# Tuning a nanobody against a TRAM domain-containing protein

The target is a bacterial TRAM domain-containing protein, possibly just one domain of it.

Target sequence: MLRAVPHSARHDLILTLKSTGLRESIRLVGQRIDAFAHLRKLMGQPIHTLTQGKENTVLGFDGPTVLVATAKAPWGEPVEVADVQAALDRLSAGEEVEVTVESLGHRSAFVGAMLAQVPGAVVSKTRPRKVRIA

Starting nanobody (VHH): QVQLQESGGGLVQAGGSLRLSCAASGSTFSISNMGWYRQAPGKQREFVAISRPDGTFYAGSVKGRFTISRDNAKNTVYLQMNSLEPEDTAVYYCNVIDEGDQYWGQGTQVTVSA

The predicted pose of the binder on its target:
């Protein structure tokens, strides 16, 4: 949340972005991360879940759902894009998001893996896994 | 818009074979996945086979009997169905994913008599 940023802080932030390559991370924090765009960018890429390392692959979309292939469901099973969007919104707001069914719902392993793909995301070494933007 | 046309269905005796075809037409730039599903009367549509860039995958009930193949130059997917059984009786639907969007055919009837 960038509620009010003084002029001097904005100037230093811009210079830091250009010199460190953090531009992508700060751009994402400064605006809502669109779940459809995030997922579409990852289509066809095998992405491993954070806790058990299971391979998940985004195959495509069916209306409000994303089709996610796993070893047990190579045809792709639907996951609500809204669930991914809600998790991305929490991450963008600065929350350290727990990768659990209680926090992310029944597809928490997939949703958590998608959060970890956000540029600048850091995953905890302890369990339950948590994701935050550094 | 991608349009799909299935063909090759019909009536066959148990133990026989059929080959289904599904041709995709329209403005297509990158069809990544092509597959087959089926729906028997009173049942939900179920997965049969899919051809993905990284391999082919089959439902357990058809593995070893059915073979999916594709011709990317023609945007066509095939399903060779051998050792057909009465329980394979269903409407078979072609499915493709083109640039992330799903498209479905109207289906072709396969009927396997005892």

The target site comprises strand residues L59, G60, F61, D62, L67 and A69, helix residue R40, and loop residues M43, G63, P74 and W75. Numbering is sequential along each chain, not by antibody convention.

All structures and outcomes here come from computation, not experiment. Each trial modifies the best design so far, called the reference, and is compared with it.

## Trial 1: R52M

In the binder's CDR2 loop, R52 rests against target L59 and hydrogen-bonds to the backbone of target P74. What does methionine do here?

Result: Predicted affinity is much lower, and no reliable pose emerges. Methionine's side chain cannot donate that hydrogen bond, which may contribute.

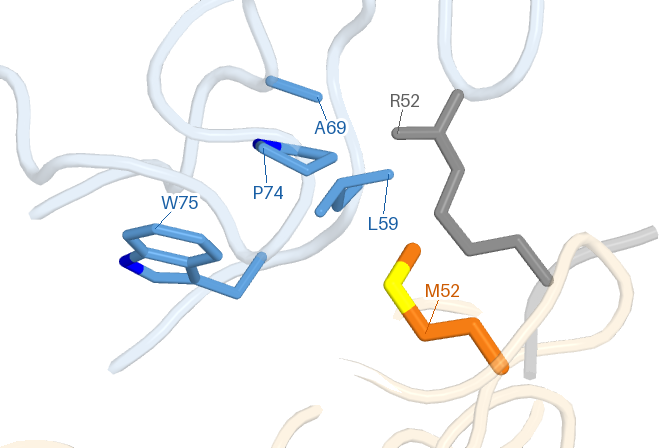
R52M near target L59, A69, P74 and W75, with the old side chain gray, the new orange and target residues blue. Each close-up shows one of several predicted models, with close polar atoms joined by dashes; some don't hold up in repeat predictions, and the text doesn't count them.

## Trial 2: F57H, I97L, G100M

CDR2's F57 touches target P74; in CDR3, I97 touches target L59 and G100 shares a backbone hydrogen bond with target F61. What if all three change?

Result: The variant is a far poorer predicted binder. Its placement is uncertain, and no single substitution can be blamed.

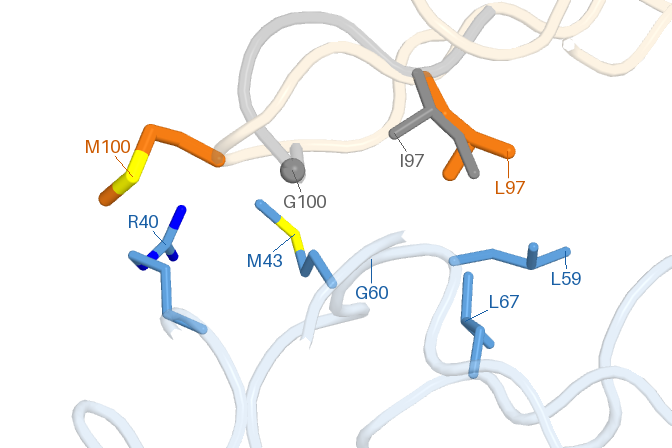
I97L and G100M overlaid on the reference pose, near target R40, L59 and L67.

## Trial 3: S32F, R52W, G100M

CDR1's S32 grazes target L59, while R52 and G100 hydrogen-bond to the target backbone. How do three bulky hydrophobic replacements fare?

Result: The predicted effect is strongly negative, with no dependable pose. Losing arginine could suffice, as trial 1 suggests.

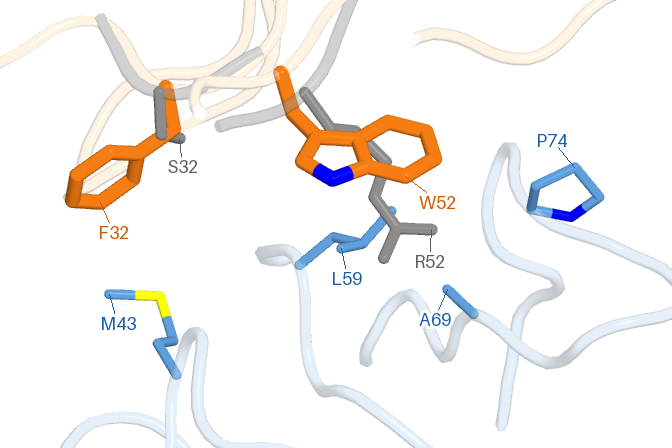
R52W and S32F on the reference pose, near target M43, L59 and P74.

## Trial 4: R52D

What happens when aspartate reverses the charge of R52, which spans target L59 and P74?

Result: This is expected to reduce affinity sharply. No pose is convincing; aspartate probably lacks the reach, and cannot donate arginine's hydrogen bond.

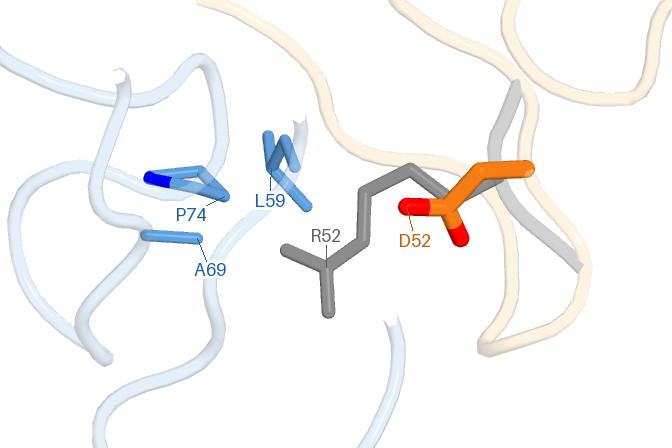
R52D on the reference pose, near target L59, A69 and P74.

## Trial 5: I50V, G100M

CDR2's I50 brushes target P74 and W75, and G100 bonds to target F61. What if the first shrinks and the second grows?

Result: The pair is far inferior by the score. Without a trustworthy pose, contacts cannot explain why.

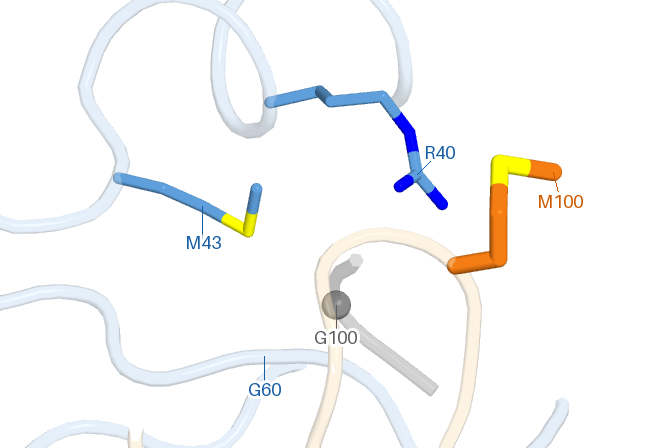
G100M on the reference pose, near target R40, M43 and G60.

## Trial 6: F57L, G100E

F57 lies against target P74, and G100 pairs with target F61. How do leucine and glutamate compare?

Result: Predicted affinity is far lower, and the binding mode is unresolved. Losing either the ring against proline or glycine's flexibility could matter.

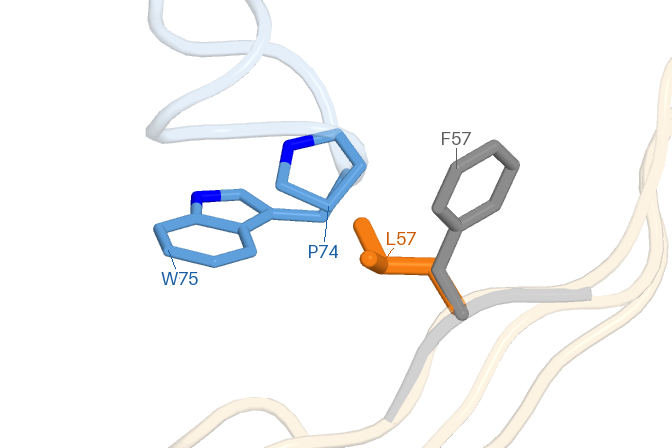
F57L on the reference pose, near target P74 and W75.

## Trial 7: I50L, E99D, G100R

I50 skims target P74 and W75, while the backbones of E99 and G100 bond to target R40 and F61, respectively. What follows from replacing them together?

Result: This is a much poorer predicted binder, with no clear pose. The new arginine might repel target R40, though its effect is not isolated.

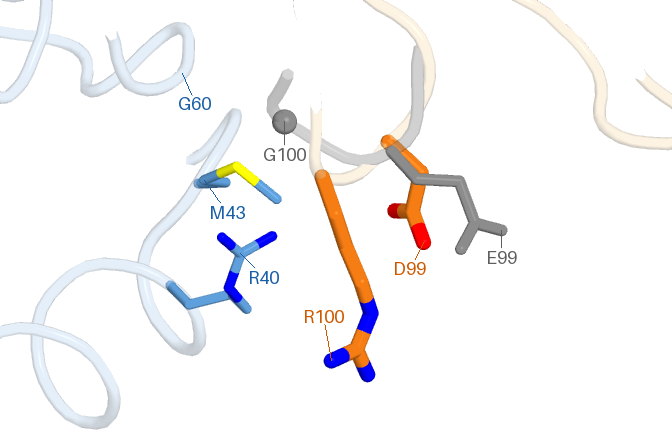
G100R and E99D on the reference pose, near target R40, M43 and G60.

## Trial 8: N33S, I97F, D101N

Target L59 meets binder N33 lightly and I97 closely, while binder D101 grazes target R40 and F61. What do serine, phenylalanine and asparagine bring?

Result: The predicted effect is strongly negative. F97 covers target L59, G60 and L67, S33 has no consistent contact, and N101 keeps the light ones. Broader packing evidently guarantees nothing, and the cause remains unclear.

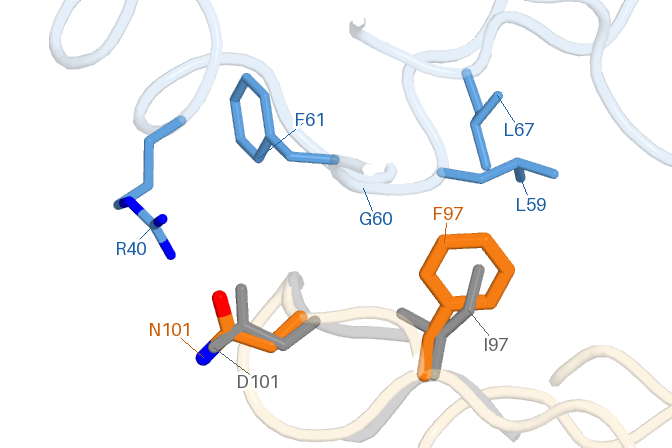
I97F and D101N near target R40, L59, F61 and L67.

## Trial 9: D101K

D101 sits at the fringe of target R40 and F61. How does lysine fare there?

Result: It is expected to reduce affinity greatly. K101 retains only a faint contact with target F61, and repulsion from target R40 is a plausible cause.

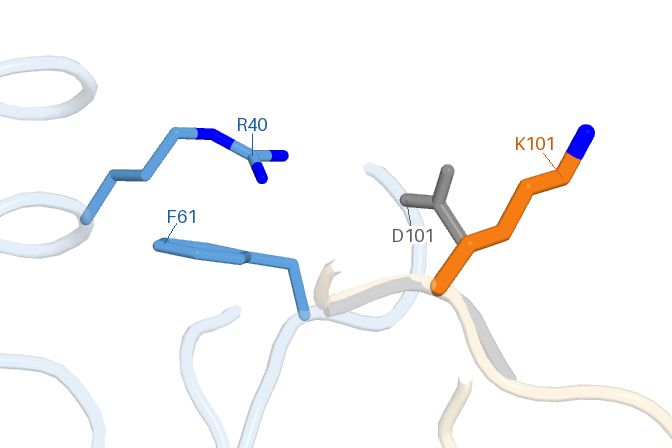
D101K near target R40 and F61.

## Trial 10: G100N

What if only G100, the backbone partner of target F61, changes to asparagine?

Result: The variant is far inferior by the score and cannot be placed reliably. Every replacement of G100 so far accompanies a large drop, suggesting that this version of the loop needs glycine's small size or flexibility there.

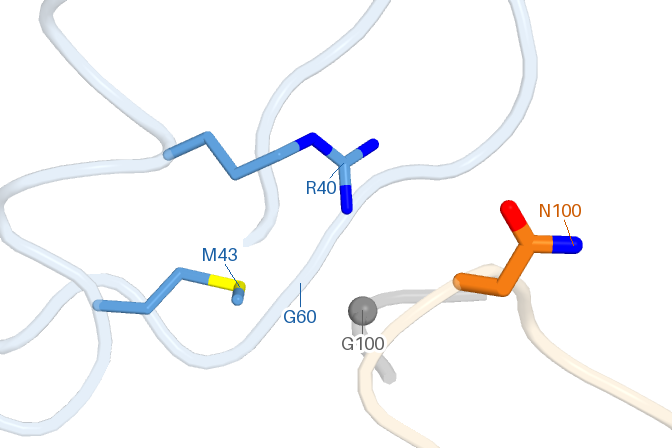
G100N on the reference pose, near target R40, M43 and G60.

## Trial 11: D98G, E99G, Q102T

In CDR3, D98 has no stable contact, E99's backbone bonds to target R40, and Q102 leans on target L67. What do two glycines and a threonine do?

Result: Predicted affinity is higher, and this becomes the reference. T102 hydrogen-bonds to target F61's backbone through both backbone and side chain, and touches target D62. G99 keeps the bond to target R40, G98 still lacks a partner, and I50 settles against target W75. A more flexible loop may let threonine pair with the strand, but the substitutions are not tested separately.

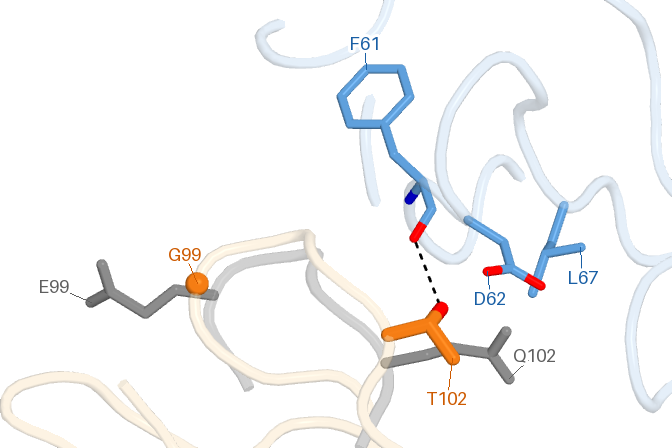
Q102T and E99G near target F61, D62 and L67.

## Trial 12: I97L, G100V

I97 now contacts target L59 and G60, and G100 still bonds to target F61. How do leucine and valine fare in this loop?

Result: The variant is a better predicted binder, and both substitutions carry forward. L97 lies against target L59 and L67. V100 only grazes target F61, whose backbone bond passes to binder G98. N33 gains packing and a hydrogen bond to the backbone of target L59, while D101 loses a salt bridge that the previous reference makes with target R40. The glycines at 98 and 99 may free position 100 to carry a side chain.

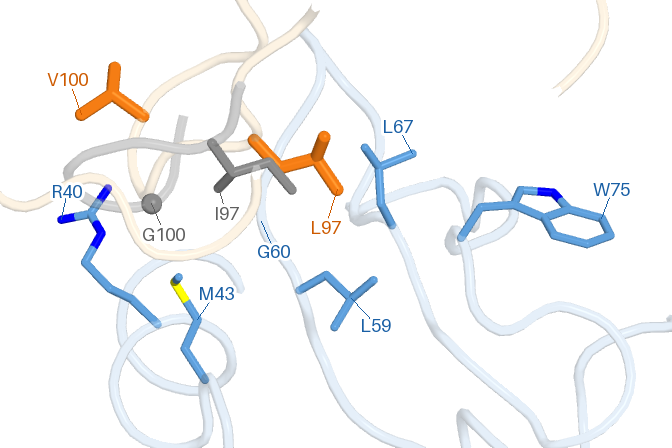
I97L and G100V near target R40, M43, L59 and L67.

## Trial 13: L97G, G99D, T102G

L97 contacts target L59 and L67; G99 brushes target R40, M43 and F61; T102 engages target F61 and D62. What if aspartate enters and the other two become glycine?

Result: Predicted affinity is much lower, with no credible pose. Removing two contacting side chains probably contributes, though aspartate may too.

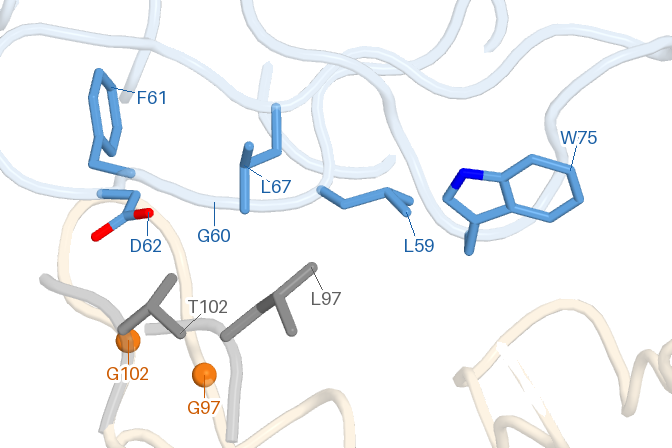
T102G and L97G on the reference pose, near target L59, F61, D62 and L67.

## Trial 14: I50W

I50 rests on target W75. What is the effect of tryptophan here?

Result: The predicted effect is strongly negative, and the pose is uncertain. The double ring may be too large for this space.

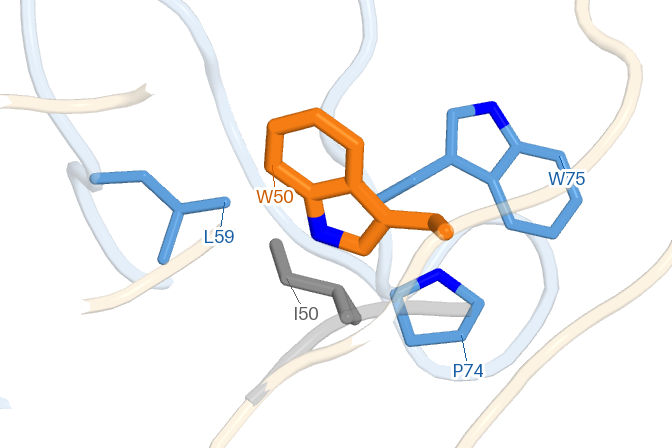
I50W near target L59, P74 and W75.

## Trial 15: R52K, D101E

R52 contacts target L59 and P74, while D101 bonds to the backbone of target G63, close to the target's like-charged D62. How do charge-preserving substitutions compare?

Result: They are expected to reduce affinity greatly. K52 keeps arginine's contacts, but E101 loses its hydrogen bond and merely brushes target F61. That points toward D101E, without clearing lysine.

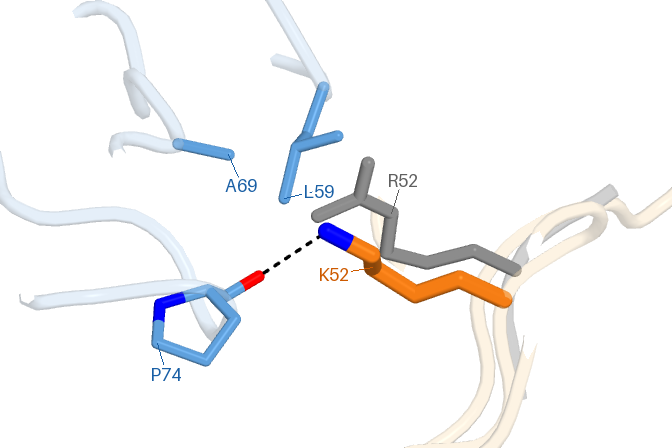
R52K near target L59, A69 and P74.

## Trial 16: L97Q, G98Y

L97 sits against target L59 and L67, and G98 pairs with target F61's backbone. What do glutamine and tyrosine do?

Result: The design is far inferior by the score and lacks a reliable pose. Polar glutamine may suit the leucine patch poorly, or tyrosine may crowd the backbone pairing.

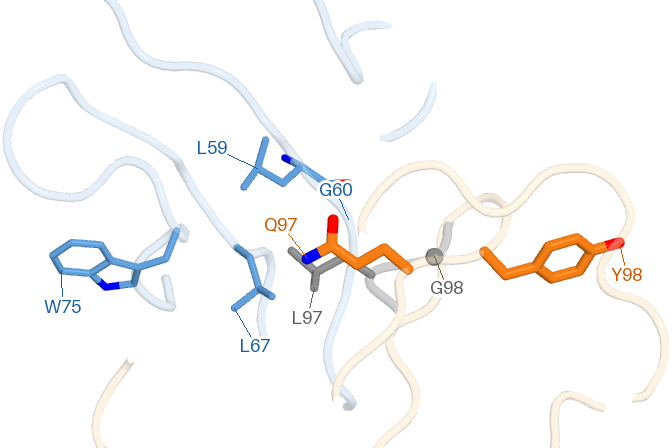
L97Q and G98Y near target L59, G60, L67 and W75.

## Trial 17: G99L

G99 makes only glancing contact with target R40, M43 and F61. What happens with leucine?

Result: The variant is superior by the score and becomes the reference. L99 nestles against target M43, and its backbone bonds to target R40. The hydrophobic match between leucine and methionine probably helps.

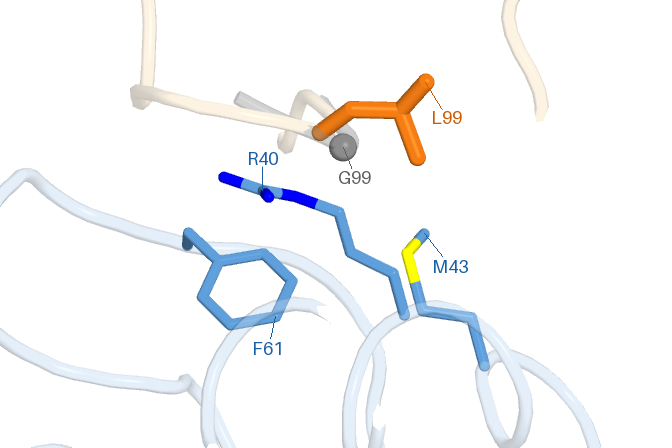
G99L near target R40, M43 and F61.

## What does this target want from a binder?

The best design overall, from trial 17, carries I97L, D98G, E99L, G100V and Q102T. Its modelled interface is confident, and its predicted affinity is far higher than the starting nanobody's.

Final sequence: QVQLQESGGGLVQAGGSLRLSCAASGSTFSISNMGWYRQAPGKQREFVAISRPDGTFYAGSVKGRFTISRDNAKNTVYLQMNSLEPEDTAVYYCNVLGLVDTYWGQGTQVTVSA

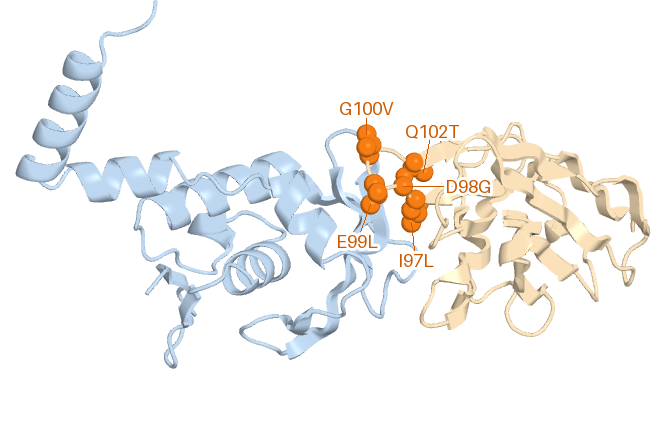
The final complex, with the target pale blue, the binder pale orange and side chains that differ from the start as orange spheres.

The predictions favor a CDR3 that hydrogen-bonds to the target backbone: G98 and T102 to target F61, and V100 and D101 to target G63. They also favor leucines at 97, against target L59 and L67, and at 99, against target M43. Elsewhere, the favored design places N33 on target L59, framework F47 and medium-sized I50 on target W75, aromatic F57 on target P74, and the long hydrogen-bond donor R52 across target L59 and P74.

They disfavor replacing binder R52, or adding tryptophan at 50 or lysine at 101. Combined substitutions also caution against stripping the side chains at 97 and 102. Context matters at 100, where a side chain appears in a favored design only once the loop has glycine nearby.